# A minibinder for an NADPH-dependent FMN reductase-like protein

The target, an NADPH-dependent FMN reductase-like domain-containing protein from Furfurilactobacillus: MKSVVCINGGTATDSYNKLLTRYIASRYSTTIEWSEPDIMALPLILANGDNNQSVAVTDFLKTVASADAVVIATPEYNNATTAGIKNALDWCSFAPYPLSDKPTLLMGASTGTLGTVRAQQNVREILQSAMLSPRLVNPPEILLGHANTKFDDQGNLMDHQTLSLIDEAMHKLIQMIEV

The starting binder, 94 residues long: MARRRLSRRAREEDLRLLKAYLRRQARSPKYSADTRAALAFLLNHPEFAKAKSIEEVIRLGRRIKDEEGDPDKFAYLLAIIRIGRRRFSRGYRR

Computed backbone of the complex, before any changes:
């Protein structure tokens, strides 16, 4: 069974990024072991400080390192990704570089029209770092706009076009694991 | 990134470089004792010596991670192998 760790930048329990990844986890539950660590538990990384690895950091990095693939689900705050995602990725930028060459899929959901497109471009630029450099799925892009209109009362994603793109992306992600 | 086709000689050299890299990592003090032991387990595995490609080493690393009963010991094994693939597989990145 393939393992996926999801780095989710949503902070509220009713975040559309949380609804999105919960639905995907359920949809793939027979083929994928999904884990979604709480990145808000990570201490803020500090320049030239004692960036010693507390239990929270050590557990997070082991989870990322041992996973077959990573999903990053980003909200968009001020045209960019969240502080939480940036901090989580910064922790991954130390040896042994658990994101290096890791099959990775990027997505996002927002109530706006653009579906976190600016945040996702920001994350793509961050991931270009030599200390990160995962293997990104692209195409397709997963940009769920108007998210407040696209989930039913049980949390099922009702946007058929986005679901078709998610399935294409997940298929590509799974294929990357095998090579 | 698309992997392009390589000659047999080029693939054999890439694999040789990966194996040498992994032997160095198994002795590196930058890793925990558990991670060094996981690397030693890989290096002493009968299928490691028989591997004909970097892809076979990746698949072996994944099987070890999935089948061994000590997930903390093997947590970083596949990540370290993937770093080696990124550094030494000439056809892997463009």
């Amino acid at each position: 069974m393939k393992s996926v760790v999801c780095i989710n930048g949503g902070t509220a329990t009713d975040s559309y990024n949380k609804l999105l990844t919960r639905y995907i986890a359920s949809r793939y539950s027979t083929t994928i072991e999904w884990s979604e660590p709480d990145i808000m538990a990570l201490p803020l990384i500090l320049a030239n400080g004692d960036n010693n690895q507390s239990v929270a950091v050590t557990d997070f990095l082991k989870t990322v390192a041992s996973a077959d693939a990573v999903v990053i689900a980003t909200p968009e705050y001020n045209n960019a990704t969240t502080a939480g995602i940036k901090n989580a990725l910064d922790w991954c930028s130390f040896a042994p570089y658990p994101l290096s060459d890791k099959p990775t899929l990027l997505m996002g959901a927002s109530t706006g029209t653009l579906g976190t497109v600016r945040a996702q471009q920001n994350v793509r630029e961050i991931l270009q770092s030599a200390m990160l450099s995962p293997r990104l799925v692209n195409p397709p892009e997963i940009l769920l706009g108007h998210a407040n209109t696209k989930f039913d009362d049980q949390g099922n994603l009702m946007d058929h076009q986005t679901l078709s793109l998610i399935d294409e992306a997940m298929h590509k992600l799974i294929q990357m694991i095998e090579v | 990134m698309a992997r392009r086709r390589l000659s047999r000689r080029a693939r054999e050299e890439d694999l040789r470089l990966l194996k040498a890299y992994l032997r160095r990592q198994a002795r590196s003090p930058k890793y925990s004792a558990d991670t060094r032991a996981a690397l030693a387990f890989l290096l002493n595995h009968p299928e490691f010596a028989k591997a004909k490609s970097i892809e076979e080493v990746i698949r072996l690393g994944r099987r070890i991670k999935d089948e061994e009963g000590d997930p903390d010991k093997f947590a970083y094994l596949l990540a370290i192998i993937r770093i080696g693939r990124r550094r030494f597989s000439r056809g892997y990145r463009r």

The site spans the target's helical face around Lys62 and Ser66, loops bearing Asp68, Pro96 to Lys102 and Ala130 to Arg135, and its C-terminus. The binder approaches mainly with helices 4 and 5.

Every structure and binding verdict here comes from computation, with no experiment behind it. Each candidate is built on and compared with the reference, the best design so far.

## Helix 5 and its neighbors

Problem: What does Arg86→Trp do in binder helix 5?

Solution: It is predicted to diminish binding. Arg86 hydrogen-bonds to the target's Ser100, Ser133 and Ala130 backbone, while the candidate has no reliable placement. A broad, rigid ring may fit poorly among these loops.

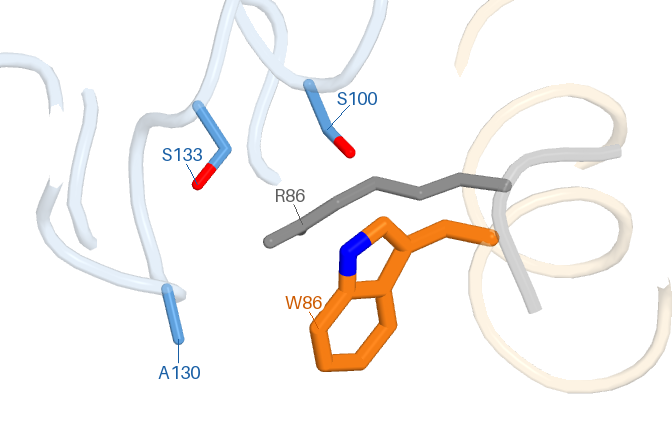
Arg86→Trp near Ser100, Ala130 and Ser133, with the old side chain gray, the new one orange and target residues blue. These views use one predicted model apiece and draw its polar contacts as dashes; the text follows the consensus of the predictions, so the two can differ.

Problem: How does Tyr76→Phe + Ile80→Lys fare on the same helix?

Solution: The pair is inferior by the score, and its docking is uncertain. Tyr76 normally rests against the target's Leu61, Lys62, Ala65 and Pro96, and Ile80 grazes Pro96. Either the missing hydroxyl or a charge beside this largely nonpolar patch could be responsible.

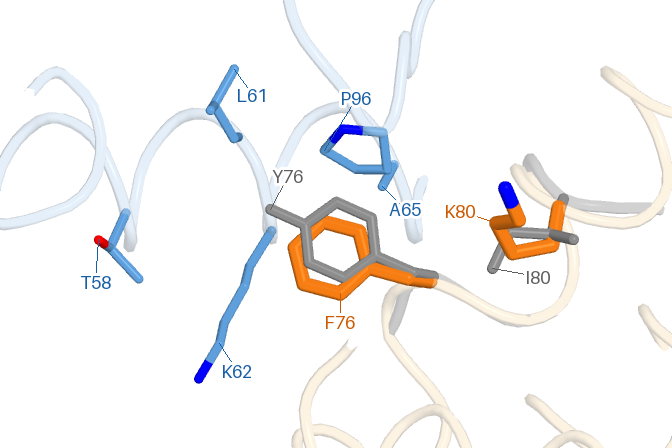
Tyr76→Phe + Ile80→Lys near the target's Leu61, Lys62, Ala65 and Pro96.

Problem: What follows from Ile58→Gln + Arg86→Ala?

Solution: Predicted binding diminishes, with no trustworthy pose. Ile58, in helix 4, only brushes the target's Val179, and alanine cannot supply Arg86's hydrogen bonds. The two effects cannot be separated.

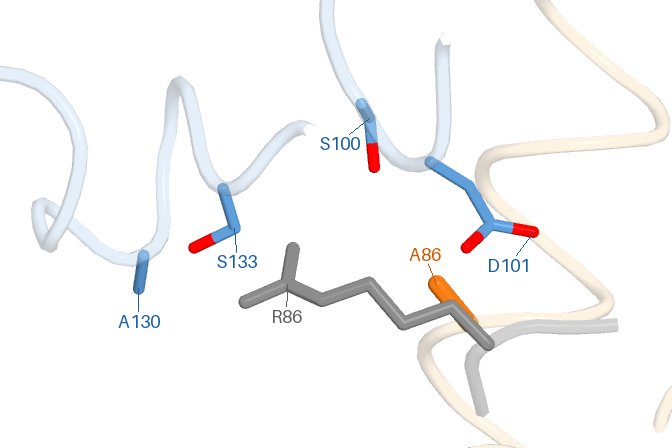
Arg86→Ala near the target's Ser100, Asp101, Ala130 and Ser133.

Problem: And Asp72→Leu + Arg86→His?

Solution: This candidate is also inferior by the score and cannot be placed confidently. Leucine removes a negative charge lying just within reach of the target's Lys62, while histidine may be too short to copy Arg86's bonds. Either could matter.

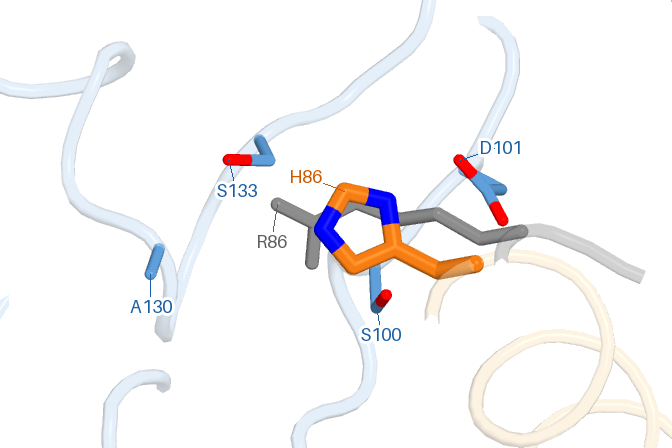
Arg86→His near the target's Ser100, Asp101, Ala130 and Ser133.

Problem: How does Arg82→Leu + Tyr92→Trp compare?

Solution: It is predicted to diminish binding, leaving the pose unresolved. Arg82 hydrogen-bonds to the backbone of target Asp68 and leans on Asp101. Tyr92, in the loop after helix 5, packs against and hydrogen-bonds to target Asp101 and Arg135. Both replacements remove polar groups that plausibly suit this charged surface.

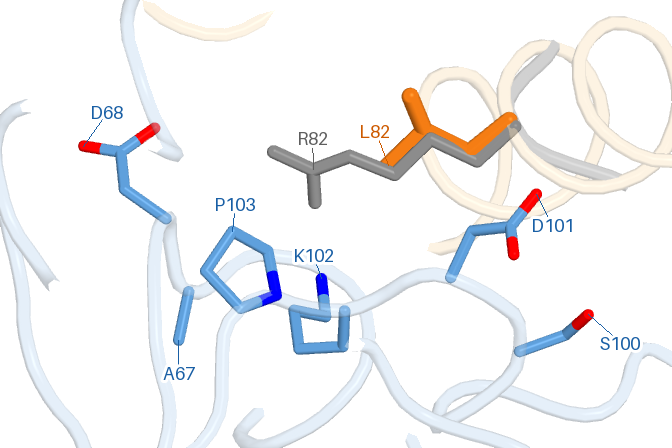
Arg82→Leu near the target's Asp68, Asp101, Lys102 and Pro103.

Problem: What happens with Tyr76→Leu + Tyr92→Lys?

Solution: The score marks it inferior, and no dependable complex emerges. The binder gives up one ring at the target's Pro96 patch and another at Asp101 and Arg135. Lost packing is a plausible cause, though neither mutation is tested alone.

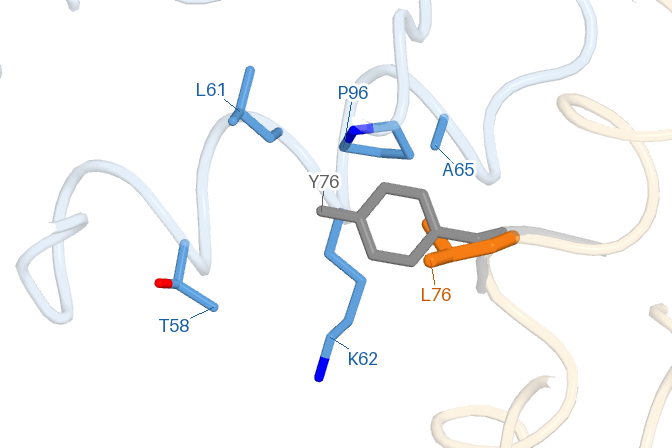
Tyr76→Leu near the target's Leu61, Lys62, Ala65 and Pro96.

## Facing the Ser100 loop

Problem: What is the effect of Arg86→Ile?

Solution: Predicted binding is about unchanged, so the starting design remains the reference. Ile86 packs against target Asp101 in place of arginine's hydrogen bonds, and binder Ile83 leaves Pro96. Binder Arg93 may compensate, forming a salt bridge with Asp101 and bonding to the backbone of target Ser133 and Pro134. Position 86 therefore seems able to do without a charge.

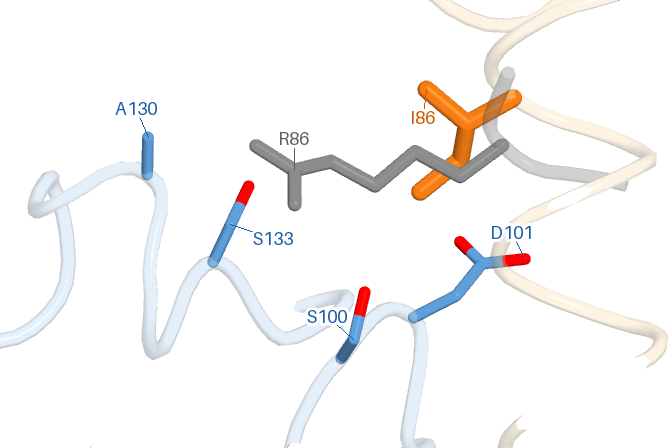
Arg86→Ile near the target's Ser100, Asp101, Ala130 and Ser133.

Problem: What does Ile83→Arg do, one turn earlier?

Solution: It is predicted to boost binding and becomes the reference. Ile83 packs on the target's Pro96 and Tyr97; Arg83 keeps Tyr97 and both touches and hydrogen-bonds to Ser100. A long stem with a polar tip appears to suit this mixed surface. Elsewhere, binder Ile80 covers Pro96, Asp72 forms a salt bridge with target Lys62, and Arg82 meets target Pro103, while Arg86 releases its bonds to Ser100 and Ala130.

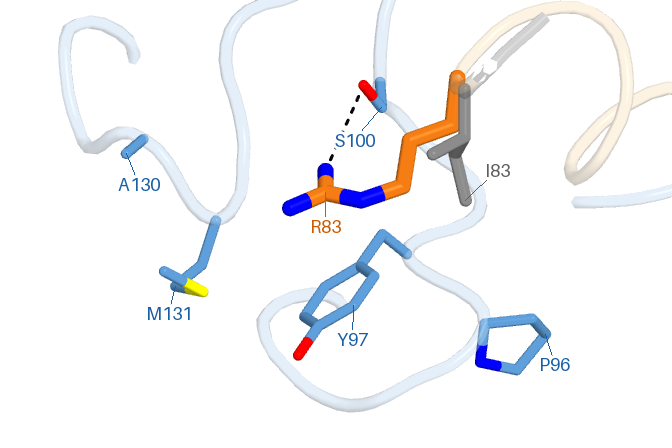
Ile83→Arg near the target's Pro96, Tyr97, Ser100 and Ala130.

## Helix 4 and the Asp68 region

Problem: How does Arg62→Asn + Tyr92→Arg fare?

Solution: It is inferior by the score, with no credible pose. Binder Arg62 sits near the like-charged target Lys2, but it also forms a salt bridge with Asp68 and packs on Ile177. Short, neutral asparagine cannot make that bridge. Losing Tyr92's contacts with target Asp101 and Arg135 may contribute too.

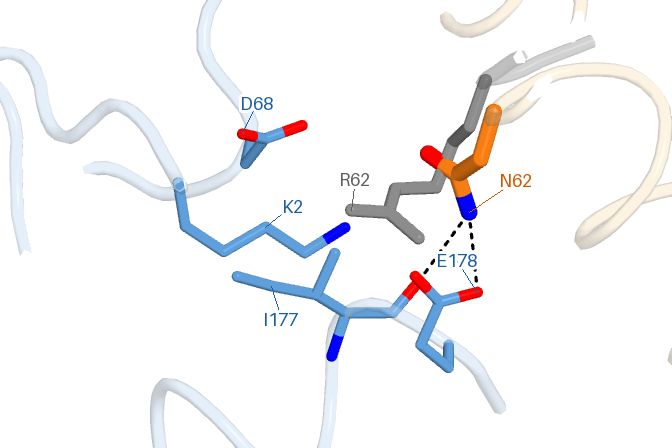
Arg62→Asn near the target's Lys2, Asp68, Ile177 and Glu178.

Problem: What comes of Lys65→Arg + Arg86→Leu?

Solution: Predicted binding gets a boost, and both mutations enter the reference. Arg65 preserves lysine's salt bridge with target Asp68 and its bond to the Ser66 backbone. Leu86 packs on target Ser100, replacing arginine's contacts with Asp101 and Ser133. Binder Ala79 settles against target Ala65, and Arg82 gains a salt bridge with Asp101 as Tyr92 leaves it. Arg83 may have freed position 86 for simple packing, but neither mutation can take sole credit.

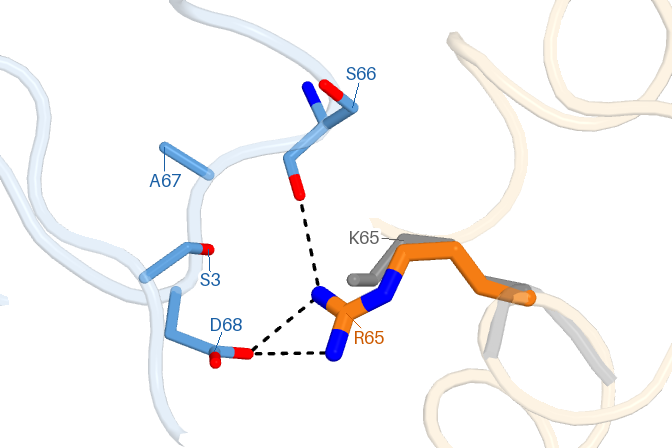
Lys65→Arg near the target's Ser3, Ser66, Ala67 and Asp68.

## The binder's periphery

Problem: What about Ala2→Pro + Arg87→Leu, at the N-terminus and in helix 5?

Solution: The pair is superior by the score and is carried forward as the reference. Neither position touches the target consistently, before or after, so contacts do not explain the gain.

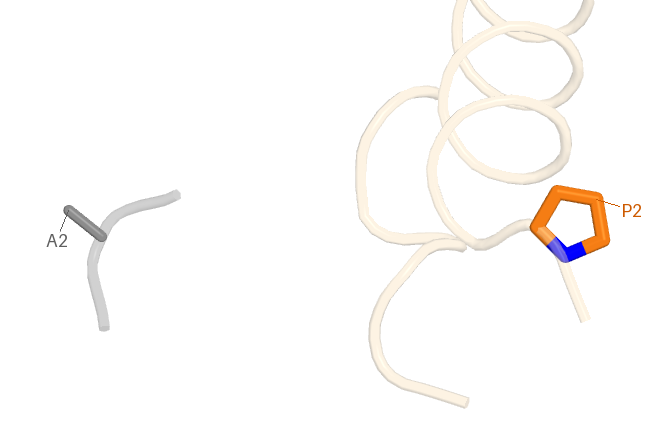
Ala2→Pro, with the earlier binder overlaid on the candidate's pose and no target residue near enough to draw.

## Along the face of helix 5

Problem: What does Arg83→Ala do?

Solution: It is predicted to diminish binding sharply. Arg83 packs on target Tyr97 and Ser100 and hydrogen-bonds to Ser100 and the Ala130 backbone. Alanine merely grazes Ser100, and binder Leu86 loses touch with target Ser133. Together with the isoleucine comparison, this suggests that both reach and a polar tip count here.

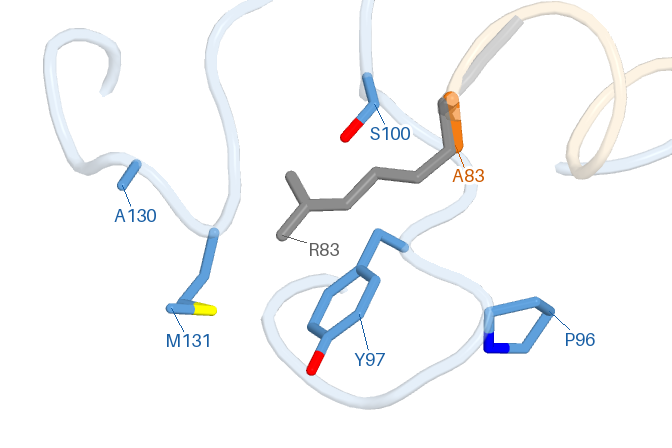
Arg83→Ala near the target's Pro96, Tyr97, Ser100 and Ala130.

Problem: How does Tyr76→Lys + Leu78→Asn compare?

Solution: It is far inferior by the score and lacks a convincing pose. Tyr76's ring no longer covers the target's Lys62, Ala65 and Pro96, and lysine may repel Lys62. Leu78 only skims target Ala67 and Asp68, but its replacement could share the blame.

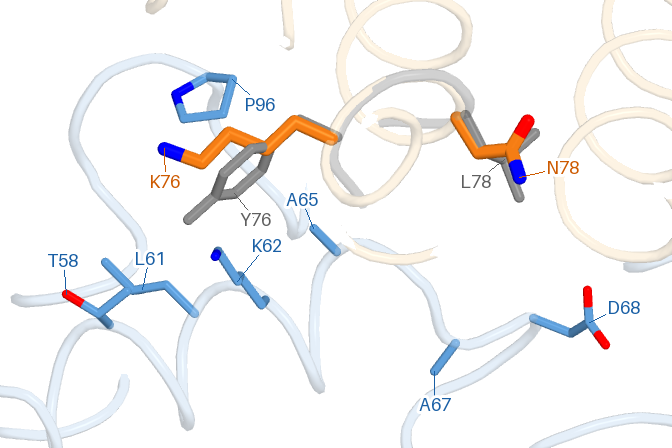
Tyr76→Lys + Leu78→Asn, overlaid on the earlier design's pose, near the target's Lys62, Ala65, Asp68 and Pro96.

Problem: What does Leu78→Lys do alone?

Solution: Predicted binding diminishes greatly. Yet Lys78 turns leucine's faint contact into a salt bridge with target Asp68, plus packing and a backbone hydrogen bond at Ser66. Binder Arg59 also reaches the backbone of target Glu178, although Tyr31 loses target Pro96. These contacts hardly explain the drop; leucine may help hold the binder's own fold together.

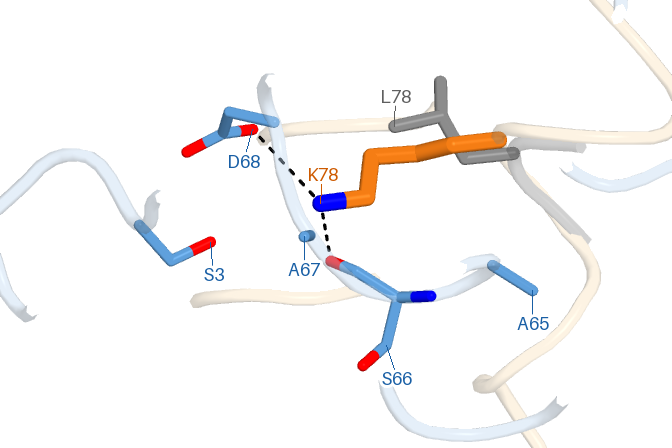
Leu78→Lys near the target's Ser66, Ala67 and Asp68.

Problem: What is the result of Arg85→Pro?

Solution: The candidate is heavily inferior by the score, and its placement is unreliable. Arg85 packs against target Asp101 and forms a salt bridge with it, despite the nearby positive Arg135. Proline removes that pairing and probably distorts helix 5.

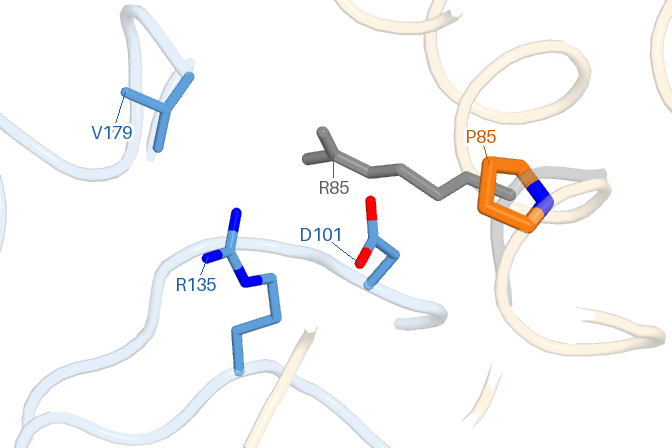
Arg85→Pro, overlaid on the earlier design's pose, near the target's Asp101, Arg135 and Val179.

Problem: How does Ala75→Tyr + Arg85→Asn fare?

Solution: It is predicted to diminish binding. Tyr75 packs on target Lys62 as alanine does, but binder Asp72 loses its salt bridge there. Asn85 still touches target Asp101, with a hydrogen bond replacing the salt bridge. Weaker charge pairing at either spot could account for the decline.

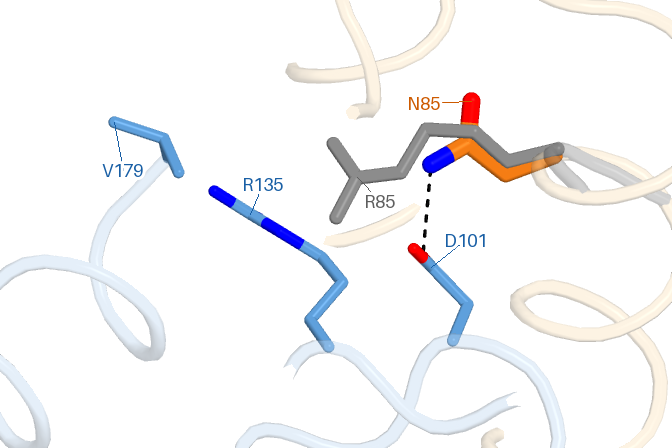
Arg85→Asn near the target's Asp101, Arg135 and Val179.

## What the target wants

The best design combines Ala2→Pro + Lys65→Arg + Ile83→Arg + Arg86→Leu + Arg87→Leu. It is far superior to the start by the score, with a confidently predicted interface.

Its sequence: MPRRRLSRRAREEDLRLLKAYLRRQARSPKYSADTRAALAFLLNHPEFAKAKSIEEVIRLGRRIRDEEGDPDKFAYLLAIIRRGRLLFSRGYRR

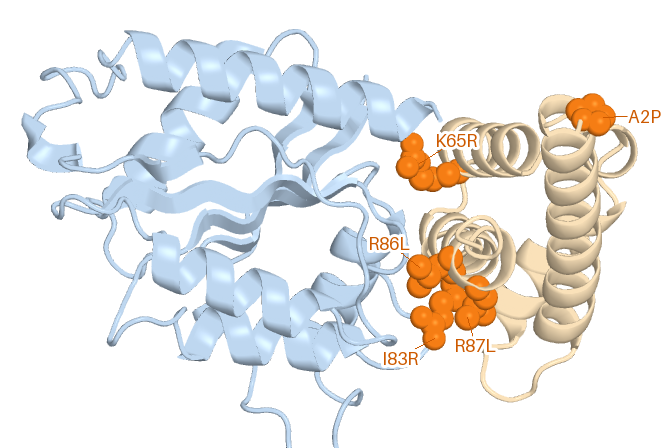
The whole final complex, with the target pale blue, the binder pale orange and side chains that differ from the start as orange spheres.

The predictions favor a long, hydrogen-bonding arginine at binder position 83, against the target's Tyr97, Ser100 and Ala130. Beside it, a moderate aliphatic side chain such as Leu86 suits Ser100 and Ser133.

They also favor complementary charges: binder Arg62 and Arg65 at target Asp68, Arg82 and Arg85 at Asp101, and Asp72 at target Lys62. Binder Tyr76, helped by Ala79, Ile80 and Tyr31, covers the target's Ala65 and Pro96 patch, although Tyr76 is only ever changed alongside another residue.

The predictions argue against alanine at binder position 83, proline at 85, tryptophan at 86 and lysine in place of Leu78, even where it adds a salt bridge.